# Mutating a nanobody against PTS transporter subunit EIIB

The target is PTS transporter subunit EIIB from the Terrabacteria group.

Target sequence: MRYDEMTQSVLEHVGGEVNVASVVHCATRLRFRLNDESKADTAALEATAGVIAVVTSGGQLQVVVGNDVPQAYAELGKIMNLGGDQGAGARAVAGAC

Starting nanobody, numbered sequentially rather than by an antibody scheme: EVQLVESGGGLVQTGGSLRLSCTASGSISRFNLMGWYRQVPGTQYELVAGIRSNGVLKYEDSVKGRFTISRDNAKNTLYLQMNSLKPEDTGMYYCAGFSLATDGYSWGQGTQVTVSS

Folding the sequences together gives this model.
């Protein structure tokens, strides 16, 4: 799987980096909080290679990518400047997922 | 746990056809995405063809127009019709289904497809 291509498409279709208030990963999912949820294109996200499903829950847009979500999160961090820690701070509150 | 068993693989000449079947031990309607995956040597599994619970089909670009995925919910069986086969289609093909309820995959053991020149 080309995670760089998948994550570029995902970022575009959640409305770009400026629309992402936060992103964490949990289990199989990238969990986005978006500034403007109307900018998300769910059909395009579901059509993206590597995306299994898109779920809206708890004020989050959740992109299900499967067991390789840590790799997807790492690639996403390269294009969004998420910091170097692969979700360690965000995982500290993982009980919400 | 739903078990998946693939069949229909084999050796076929370029231009030939194969039909893969995947029979589940339980209802396949539980899967939010069910499909056929191919392992490319040295890489991860990639979805070749999939069908979502709402009926939407997904195909890898290299197989569009040549492969057709279908399912029979009454028989709990998923099919892949593979036409106009090429040597680059050679690989181990796995049936798998993802369920949001378990947040995980069920995988078959794979069936080998070999396309000779």
């Amino acid at each position: 799987m080309r995670y760089d291509e998948m994550t570029q498409s995902v970022l575009e279709h959640v409305g770009g980096e400026v629309n992402v208030a936060s992103v964490v990963h949990c289990a199989t999912r990238l969990r986005f909080r978006l500034n403007d949820e109307s900018k998300a294109d769910t059909a395009a996200l579901e059509a993206t290679a590597g995306v299994i499903a898109v779920v809206t829950s708890g004020g989050q847009l959740q992109v299900v990518v499967g067991n390789d979500v840590p790799q997807a999160y790492a690639e996403l961090g390269k294009i969004m400047n998420l910091g170097g820690d692969q979700g360690a701070g965000a995982r500290a509150v993982a009980g919400a997922c | 746990e739903v078990q998946l068993v693939e069949s229909g693989g084999g050796l076929v000449q370029t231009g030939g056809s194969l039909r893969l079947s995947c029979t589940a031990s339980g209802s396949i309607s539980r899967f939010n995405l069910m499909g056929w995956y191919r392992q490319v040597p040295g890489t991860q599994y990639e979805l070749v063809a999939g069908i979502r619970s709402n009926g939407v089909l997904k195909y890898e670009d290299s197989v569009k127009g040549r492969f057709t995925i279908s399912r029979d919910n009454a028989k709990n069986t998923l099919y892949l019709q593979m036409n106009s086969l090429k040597p680059e289609d050679t690989g181990m093909y796995y049936c798998a289904g993802f369920s949001l309820a378990t947040d995980g995959y069920s995988w078959g053991q794979g069936t080998q497809v070999t396309v000779s020149s």

All structures and outcomes here come from computation, not from experiment.

1. The first candidate carries p.Leu33Thr in CDR1, where the nanobody's leucine rests against target Ile52. The modelled interface deteriorates, and the starting design remains the current lead. No reliable pose emerges, but a smaller, more polar threonine probably covers the hydrophobic isoleucine less well.

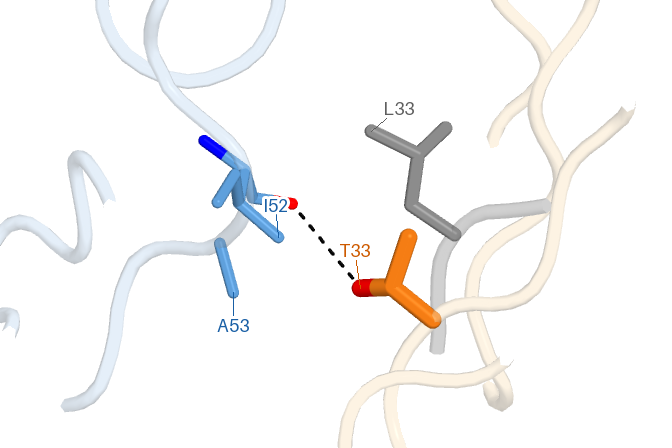
The p.Leu33Thr site, with the old side chain in gray, the new one in orange, and target Ile52 and Ala53 in blue. Here and below, any dashes link polar atoms that lie close in one sampled model; some don't hold up in repeat predictions, and the text doesn't count them.

2. The mutation p.Phe98Ile replaces a CDR3 ring that touches target Thr28, Ile52 and Val64. The result is a deterioration of the modelled interface, so phenylalanine stays. The candidate cannot be placed with confidence; a short, branched side chain may be unable to span the same patch.

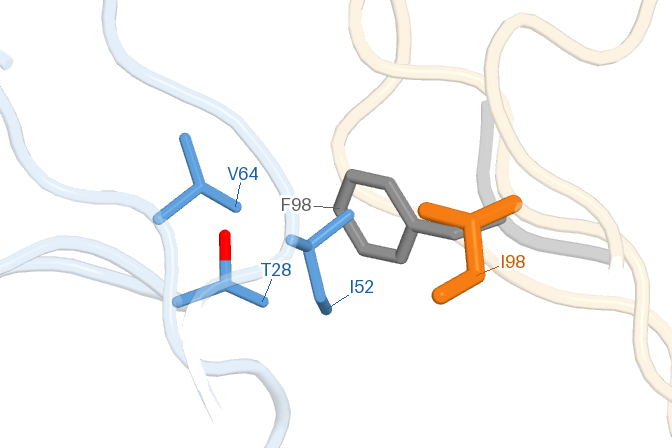
The p.Phe98Ile variant laid onto the earlier pose, beside target Thr28, Ile52 and Val64.

3. In CDR3, p.Tyr105Phe removes the hydroxyl from a ring lying against target Ile52. The modelled interface improves, and this candidate becomes the current lead. Phenylalanine touches the same isoleucine, so the contacts alone do not explain the gain. Possibly a less polar ring is easier to bury there.

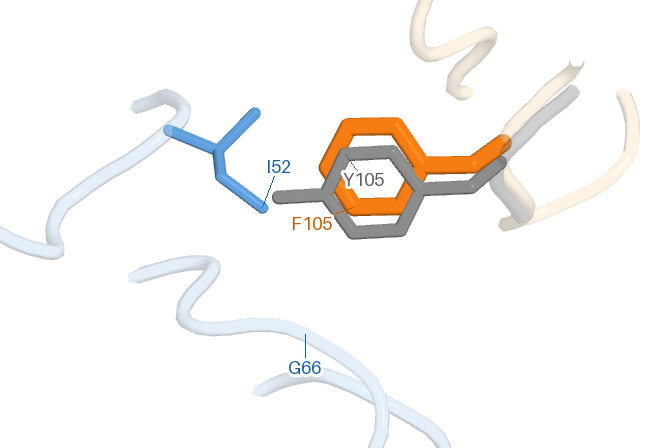
The p.Tyr105Phe site with target Ile52 and Gly66.

4. This candidate combines p.Leu33Ile and p.Phe98Tyr. Both original residues touch target Ile52, and the phenylalanine also meets target Thr28 and Val64. The modelled interface deteriorates sharply, and neither mutation is kept. There is no dependable pose. Branching nearer the backbone or adding a hydroxyl could each disturb the packing, but their effects cannot be separated.

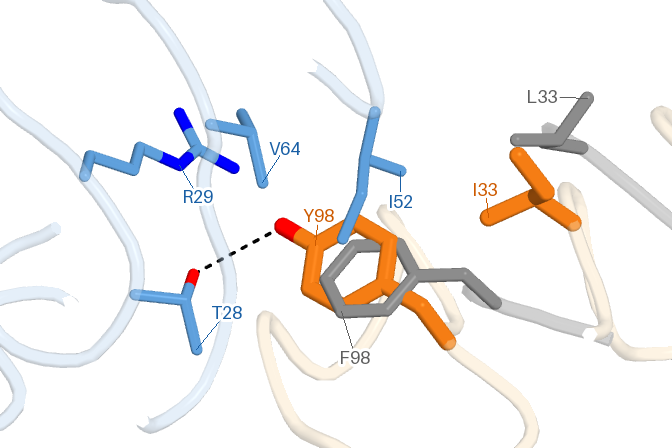
The mutations p.Leu33Ile and p.Phe98Tyr with target Thr28, Arg29, Ile52 and Val64.

5. Here p.Lys58Leu accompanies p.Phe98Ile. The CDR2 lysine hydrogen-bonds to the backbone of target Glu46, Thr48 and Val51 and leans on target Ala47, while the phenylalanine covers target Thr28, Ile52 and Val64. A large deterioration of the modelled interface leaves the current lead in place. The pose is uncertain. Leucine cannot make the lysine's hydrogen bonds, although losing the ring, already unfavorable in candidate 2, may account for much of the effect.

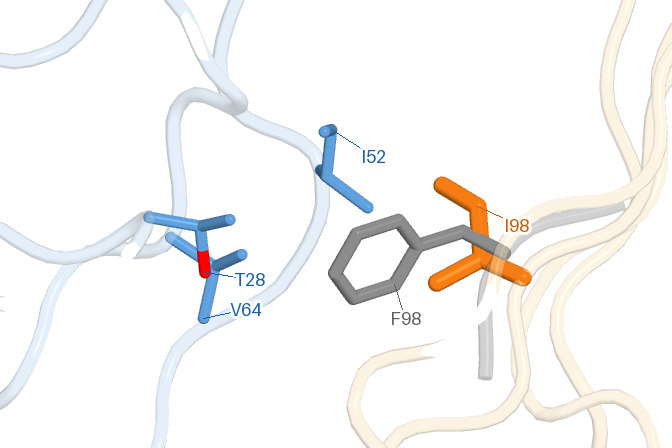
The p.Phe98Ile site of this candidate, superimposed on the earlier pose with target Thr28, Ile52 and Val64.

6. With p.Phe98Trp, a larger aromatic group replaces the ring that meets target Thr28, Ile52 and Val64. The modelled interface deteriorates markedly, and the mutation is dropped. No convincing arrangement is found. Since isoleucine also fares poorly, the site seems to select for shape as well as hydrophobicity.

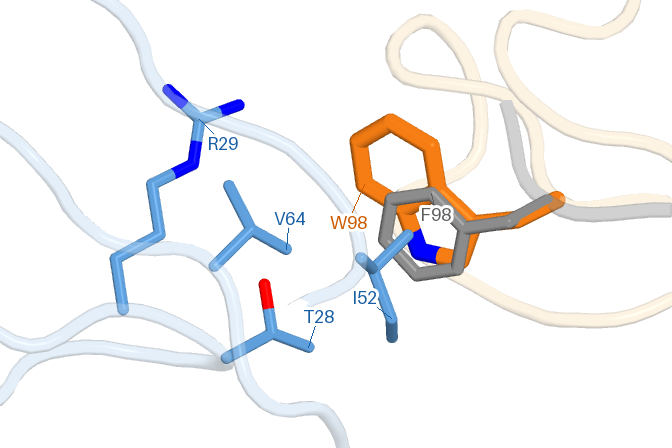
The p.Phe98Trp variant on the earlier pose, near target Thr28, Arg29, Ile52 and Val64.

7. Two CDR2 mutations come together, p.Arg52Leu and p.Lys58Arg. In the current lead, nanobody Arg52 hydrogen-bonds to the backbone of target Glu46 and Ile52 and lies against that glutamate. Nanobody Lys58 bonds to the backbone of target Glu46, Thr48 and Val51 and touches target Ala47. The modelled interface improves, and both mutations pass into the current lead. The new Leu52 rests on target Ile52, and the new Arg58 bonds to the backbone of target Glu46 and Val51. Elsewhere, nanobody Leu100 gains contact with target Val64, and nanobody Phe105 exchanges target Ile52 for Asn67. Leucine plausibly extends the hydrophobic cluster while arginine continues to satisfy backbone carbonyls, but neither can be credited alone.

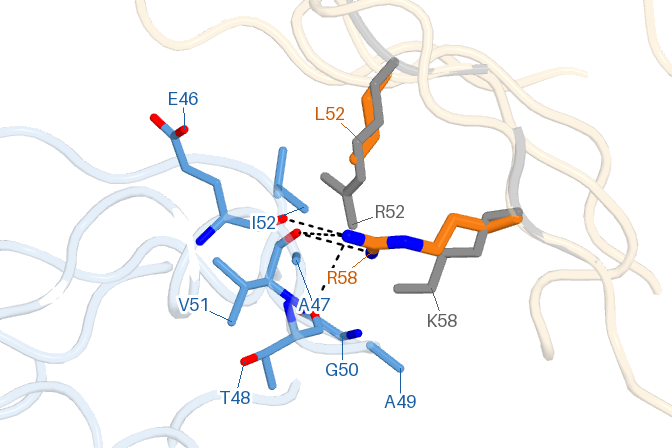
The mutations p.Arg52Leu and p.Lys58Arg, with the old binder laid onto the new pose beside target Glu46 through Ile52.

8. The mutation p.Leu33Phe introduces a ring where leucine touches target Ile52. The modelled interface deteriorates substantially, so leucine is retained. Phenylalanine still reaches the isoleucine, and nanobody Asn54 gains a hydrogen bond to target Glu46. However, nanobody Leu100 and Phe105 lose target Val64 and Asn67, respectively, which suggests that the added bulk shifts the way CDR3 sits.

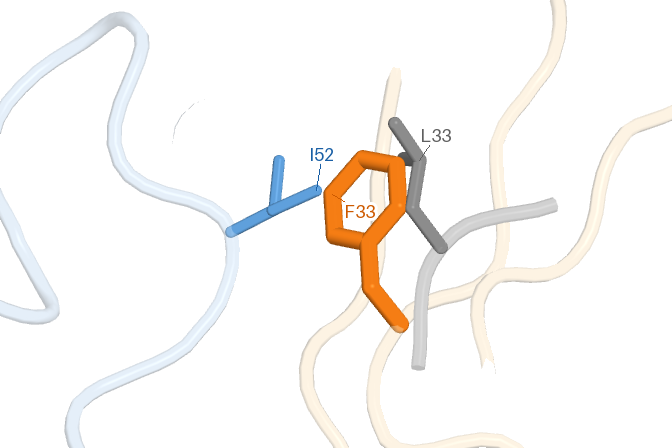
The p.Leu33Phe site with target Ile52.

9. Next, p.Phe98Ile is tested alongside the revised CDR2, with the original ring still contacting target Thr28, Ile52 and Val64. The deterioration of the modelled interface is large, and the current lead stands. Again the candidate has no trustworthy pose. The mutations gathered so far apparently do not make the ring dispensable.

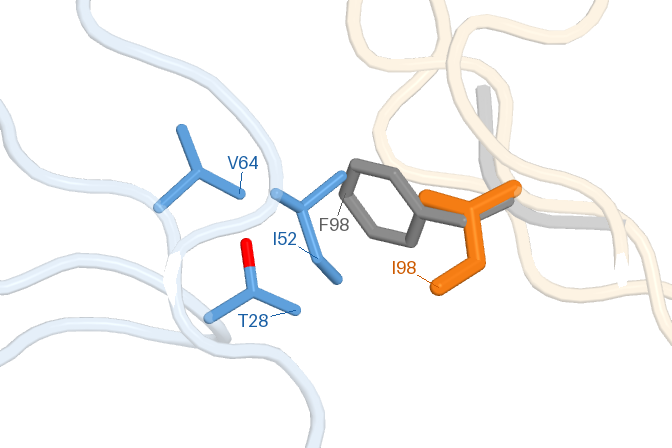
The p.Phe98Ile variant overlaid on the earlier pose, with target Thr28, Ile52 and Val64.

10. In p.Leu33Val, the side chain touching target Ile52 becomes one carbon smaller. The modelled interface deteriorates greatly, and valine is not adopted. Its contacts cannot be assigned reliably. Because valine is nonpolar, short reach or branching near the backbone may be the drawback it shares with threonine.

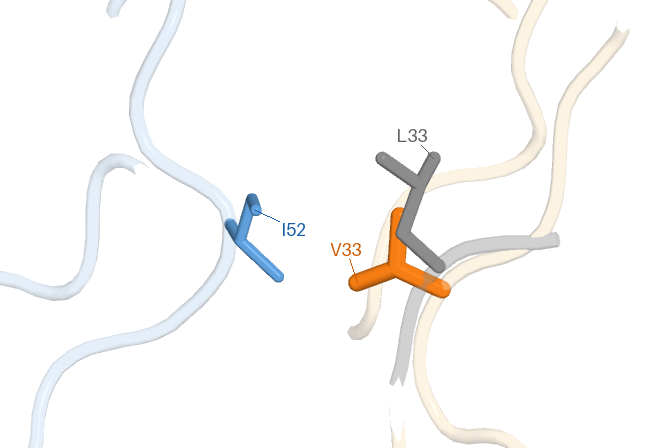
The p.Leu33Val variant placed on the earlier pose next to target Ile52.

11. The mutation p.Leu52His alters the CDR2 leucine that lies against target Ile52. With this change the modelled interface deteriorates, and leucine stays. Histidine only grazes the isoleucine, while nanobody Phe105 returns from target Asn67 to Ile52. The polar ring is probably a poorer partner for this aliphatic side chain.

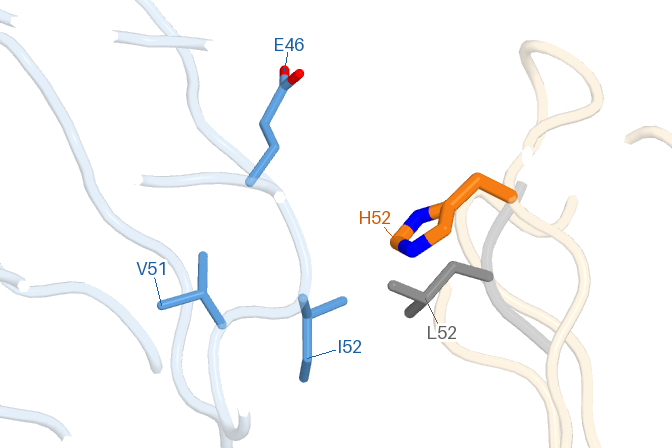
The p.Leu52His site with target Glu46, Val51 and Ile52.

12. This candidate pairs p.Leu33Phe with p.Leu100Met. The first leucine contacts target Ile52; the second, in CDR3, covers Ala53, Val55 and Val64 on the target's strands. The modelled interface deteriorates severely, and both mutations are discarded. No pose is well supported. Since p.Leu33Phe causes a large loss by itself, little can be inferred about methionine.

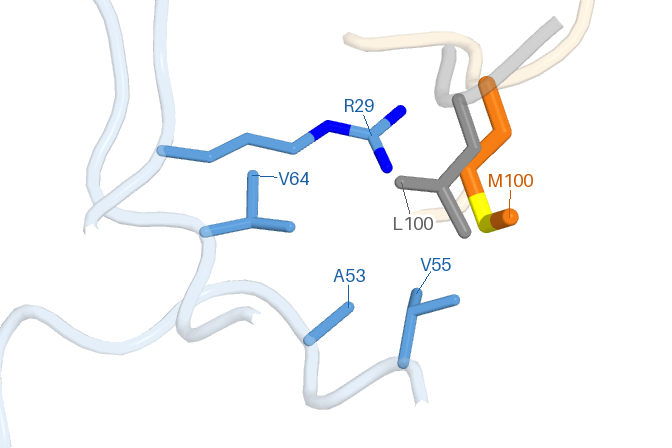
The p.Leu100Met site laid onto the earlier pose, with target Arg29, Ala53, Val55 and Val64.

13. In CDR2, p.Val56Ile lengthens a residue that has no consistent contact with the target. The modelled interface improves, making this candidate the current lead. Isoleucine now touches target Ala47. The extra carbon probably closes a small gap while preserving valine's branched shape.

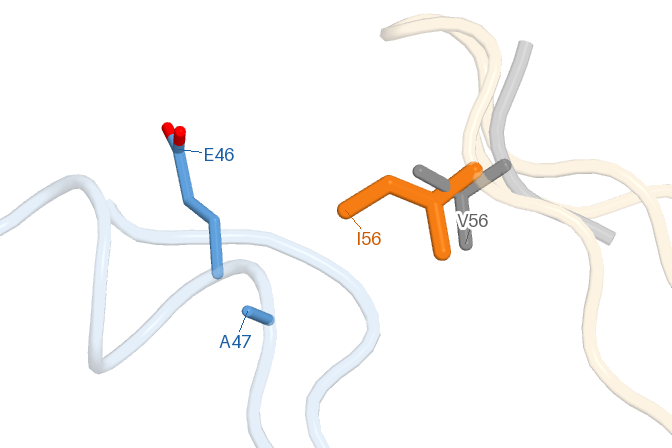
The p.Val56Ile site with target Glu46 and Ala47.

14. The mutations p.Ile56Phe and p.Phe98Met replace the isoleucine on target Ala47 and the ring on target Thr28, Ile52 and Val64. Together they make the modelled interface deteriorate steeply, and neither is carried forward. The candidate's placement is uncertain. Flexible methionine may be a poor substitute for a flat ring, or the new phenylalanine may crowd its site.

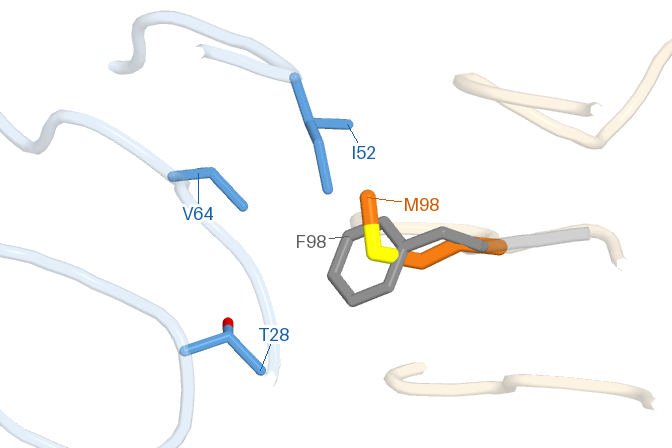
The p.Phe98Met site superimposed on the earlier pose, with target Thr28, Ile52 and Val64.

15. With p.Ala101Glu, a negative charge enters CDR3 at a position lacking any persistent target contact. The modelled interface is essentially unchanged, and the current lead keeps alanine. Glutamate finds no stable partner either, although Glu46 of the nanobody framework gains a hydrogen bond to the backbone of target Met1. The mutated side chain probably faces solvent.

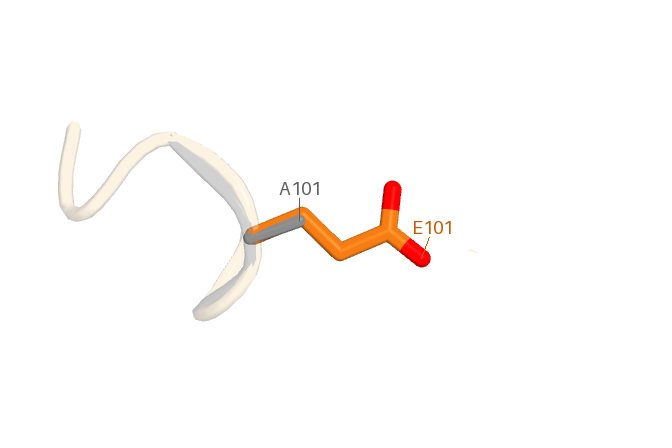
The p.Ala101Glu site, with no target residue near enough to be drawn.

16. The mutation p.Leu100Asp puts a carboxylate where leucine covers target Ala53, Val55 and Val64. The modelled interface deteriorates strongly, so leucine remains. No reliable pose is obtained. Burying a charge against these nonpolar residues would probably cost hydration without offering hydrogen bonds in return.

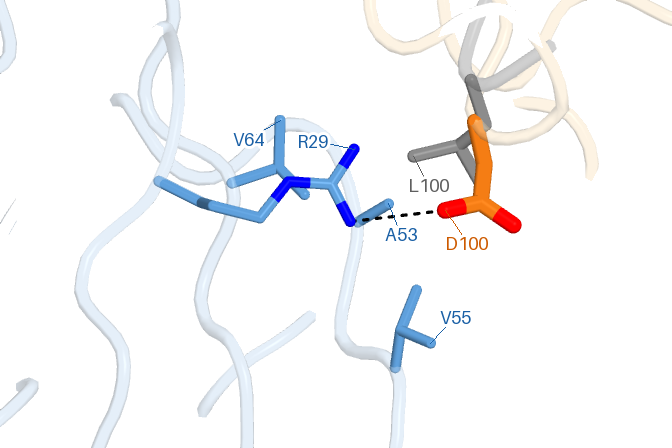
The p.Leu100Asp site with target Arg29, Ala53, Val55 and Val64.

17. Within CDR3, p.Leu100Tyr joins p.Phe105Leu. The original leucine meets target Ala53, Val55 and Val64, and the phenylalanine lies against target Asn67. A large deterioration of the modelled interface follows, and the pair is set aside. The new contacts are uncertain. Tyrosine may be too bulky, or leucine may not replace the ring's flat surface, but neither mutation is tested alone.

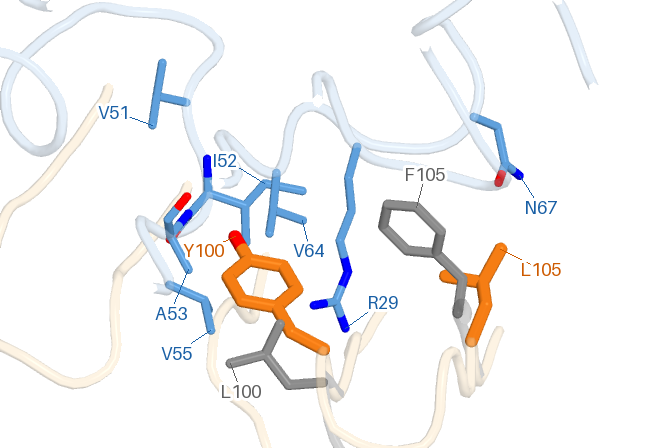
The variant with p.Leu100Tyr and p.Phe105Leu on the earlier pose, near target residues including Ala53, Val55, Val64 and Asn67.

18. The mutation p.Leu33Val is tested with nanobody Ile56 present, again shortening the leucine that touches target Ile52. The modelled interface deteriorates sharply, and the current lead is unchanged. No dependable pose appears. Added packing in CDR2 seemingly cannot compensate for the shorter side chain in CDR1.

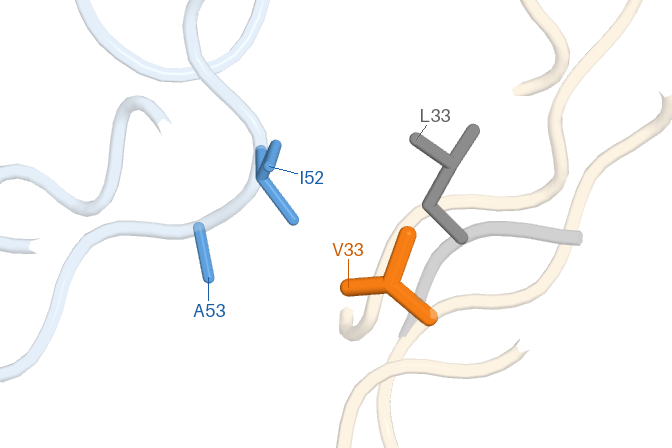
The p.Leu33Val site with target Ile52 and Ala53.

The best design overall is candidate 13, which carries p.Arg52Leu, p.Val56Ile, p.Lys58Arg and p.Tyr105Phe. Its modelled interface is greatly improved over the starting design's and is predicted with moderate confidence.

Final nanobody: EVQLVESGGGLVQTGGSLRLSCTASGSISRFNLMGWYRQVPGTQYELVAGILSNGILRYEDSVKGRFTISRDNAKNTLYLQMNSLKPEDTGMYYCAGFSLATDGFSWGQGTQVTVSS

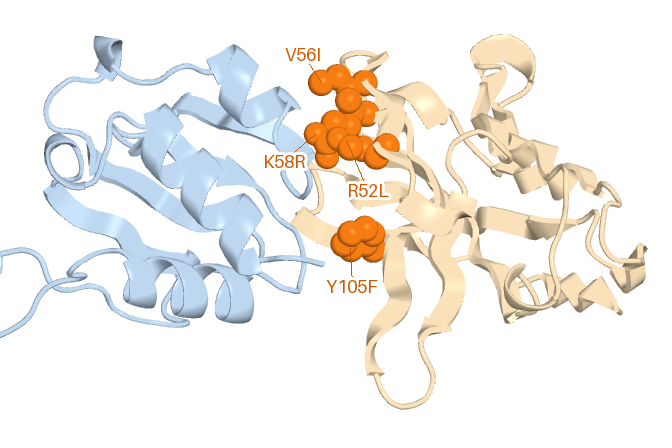
The whole final complex, with the target in pale blue, the nanobody in pale orange, and side chains that differ from the start as orange spheres.

The predictions favor a closely fitted hydrophobic surface over target Ile52, Ala53, Val55 and Val64, supplied by nanobody Leu33, Phe98 and Leu100. Position 33 prefers leucine to threonine, valine or phenylalanine. Position 98 prefers phenylalanine to isoleucine or tryptophan, and position 100 prefers leucine to aspartate. Other replacements at these positions appear only in unfavorable pairs, so the evidence against them is weaker.

Around this core, the favored nanobody has isoleucine at 56 to reach target Ala47, phenylalanine rather than tyrosine at 105, and leucine rather than histidine at 52. Its polar contacts come from Arg58, introduced together with Leu52, and from Asp103, which is never varied. In the final model, the arginine donates hydrogen bonds to the backbone of target Glu46, Thr48 and Val51, while the aspartate hydrogen-bonds to target Thr28 and forms a salt bridge with target Arg29.

The predictions thus favor keeping these polar partners and making modest nonpolar adjustments at the edge of the interface. They disfavor shrinking or enlarging nanobody residues 33 and 98, or placing a negative charge against the target's hydrophobic strands.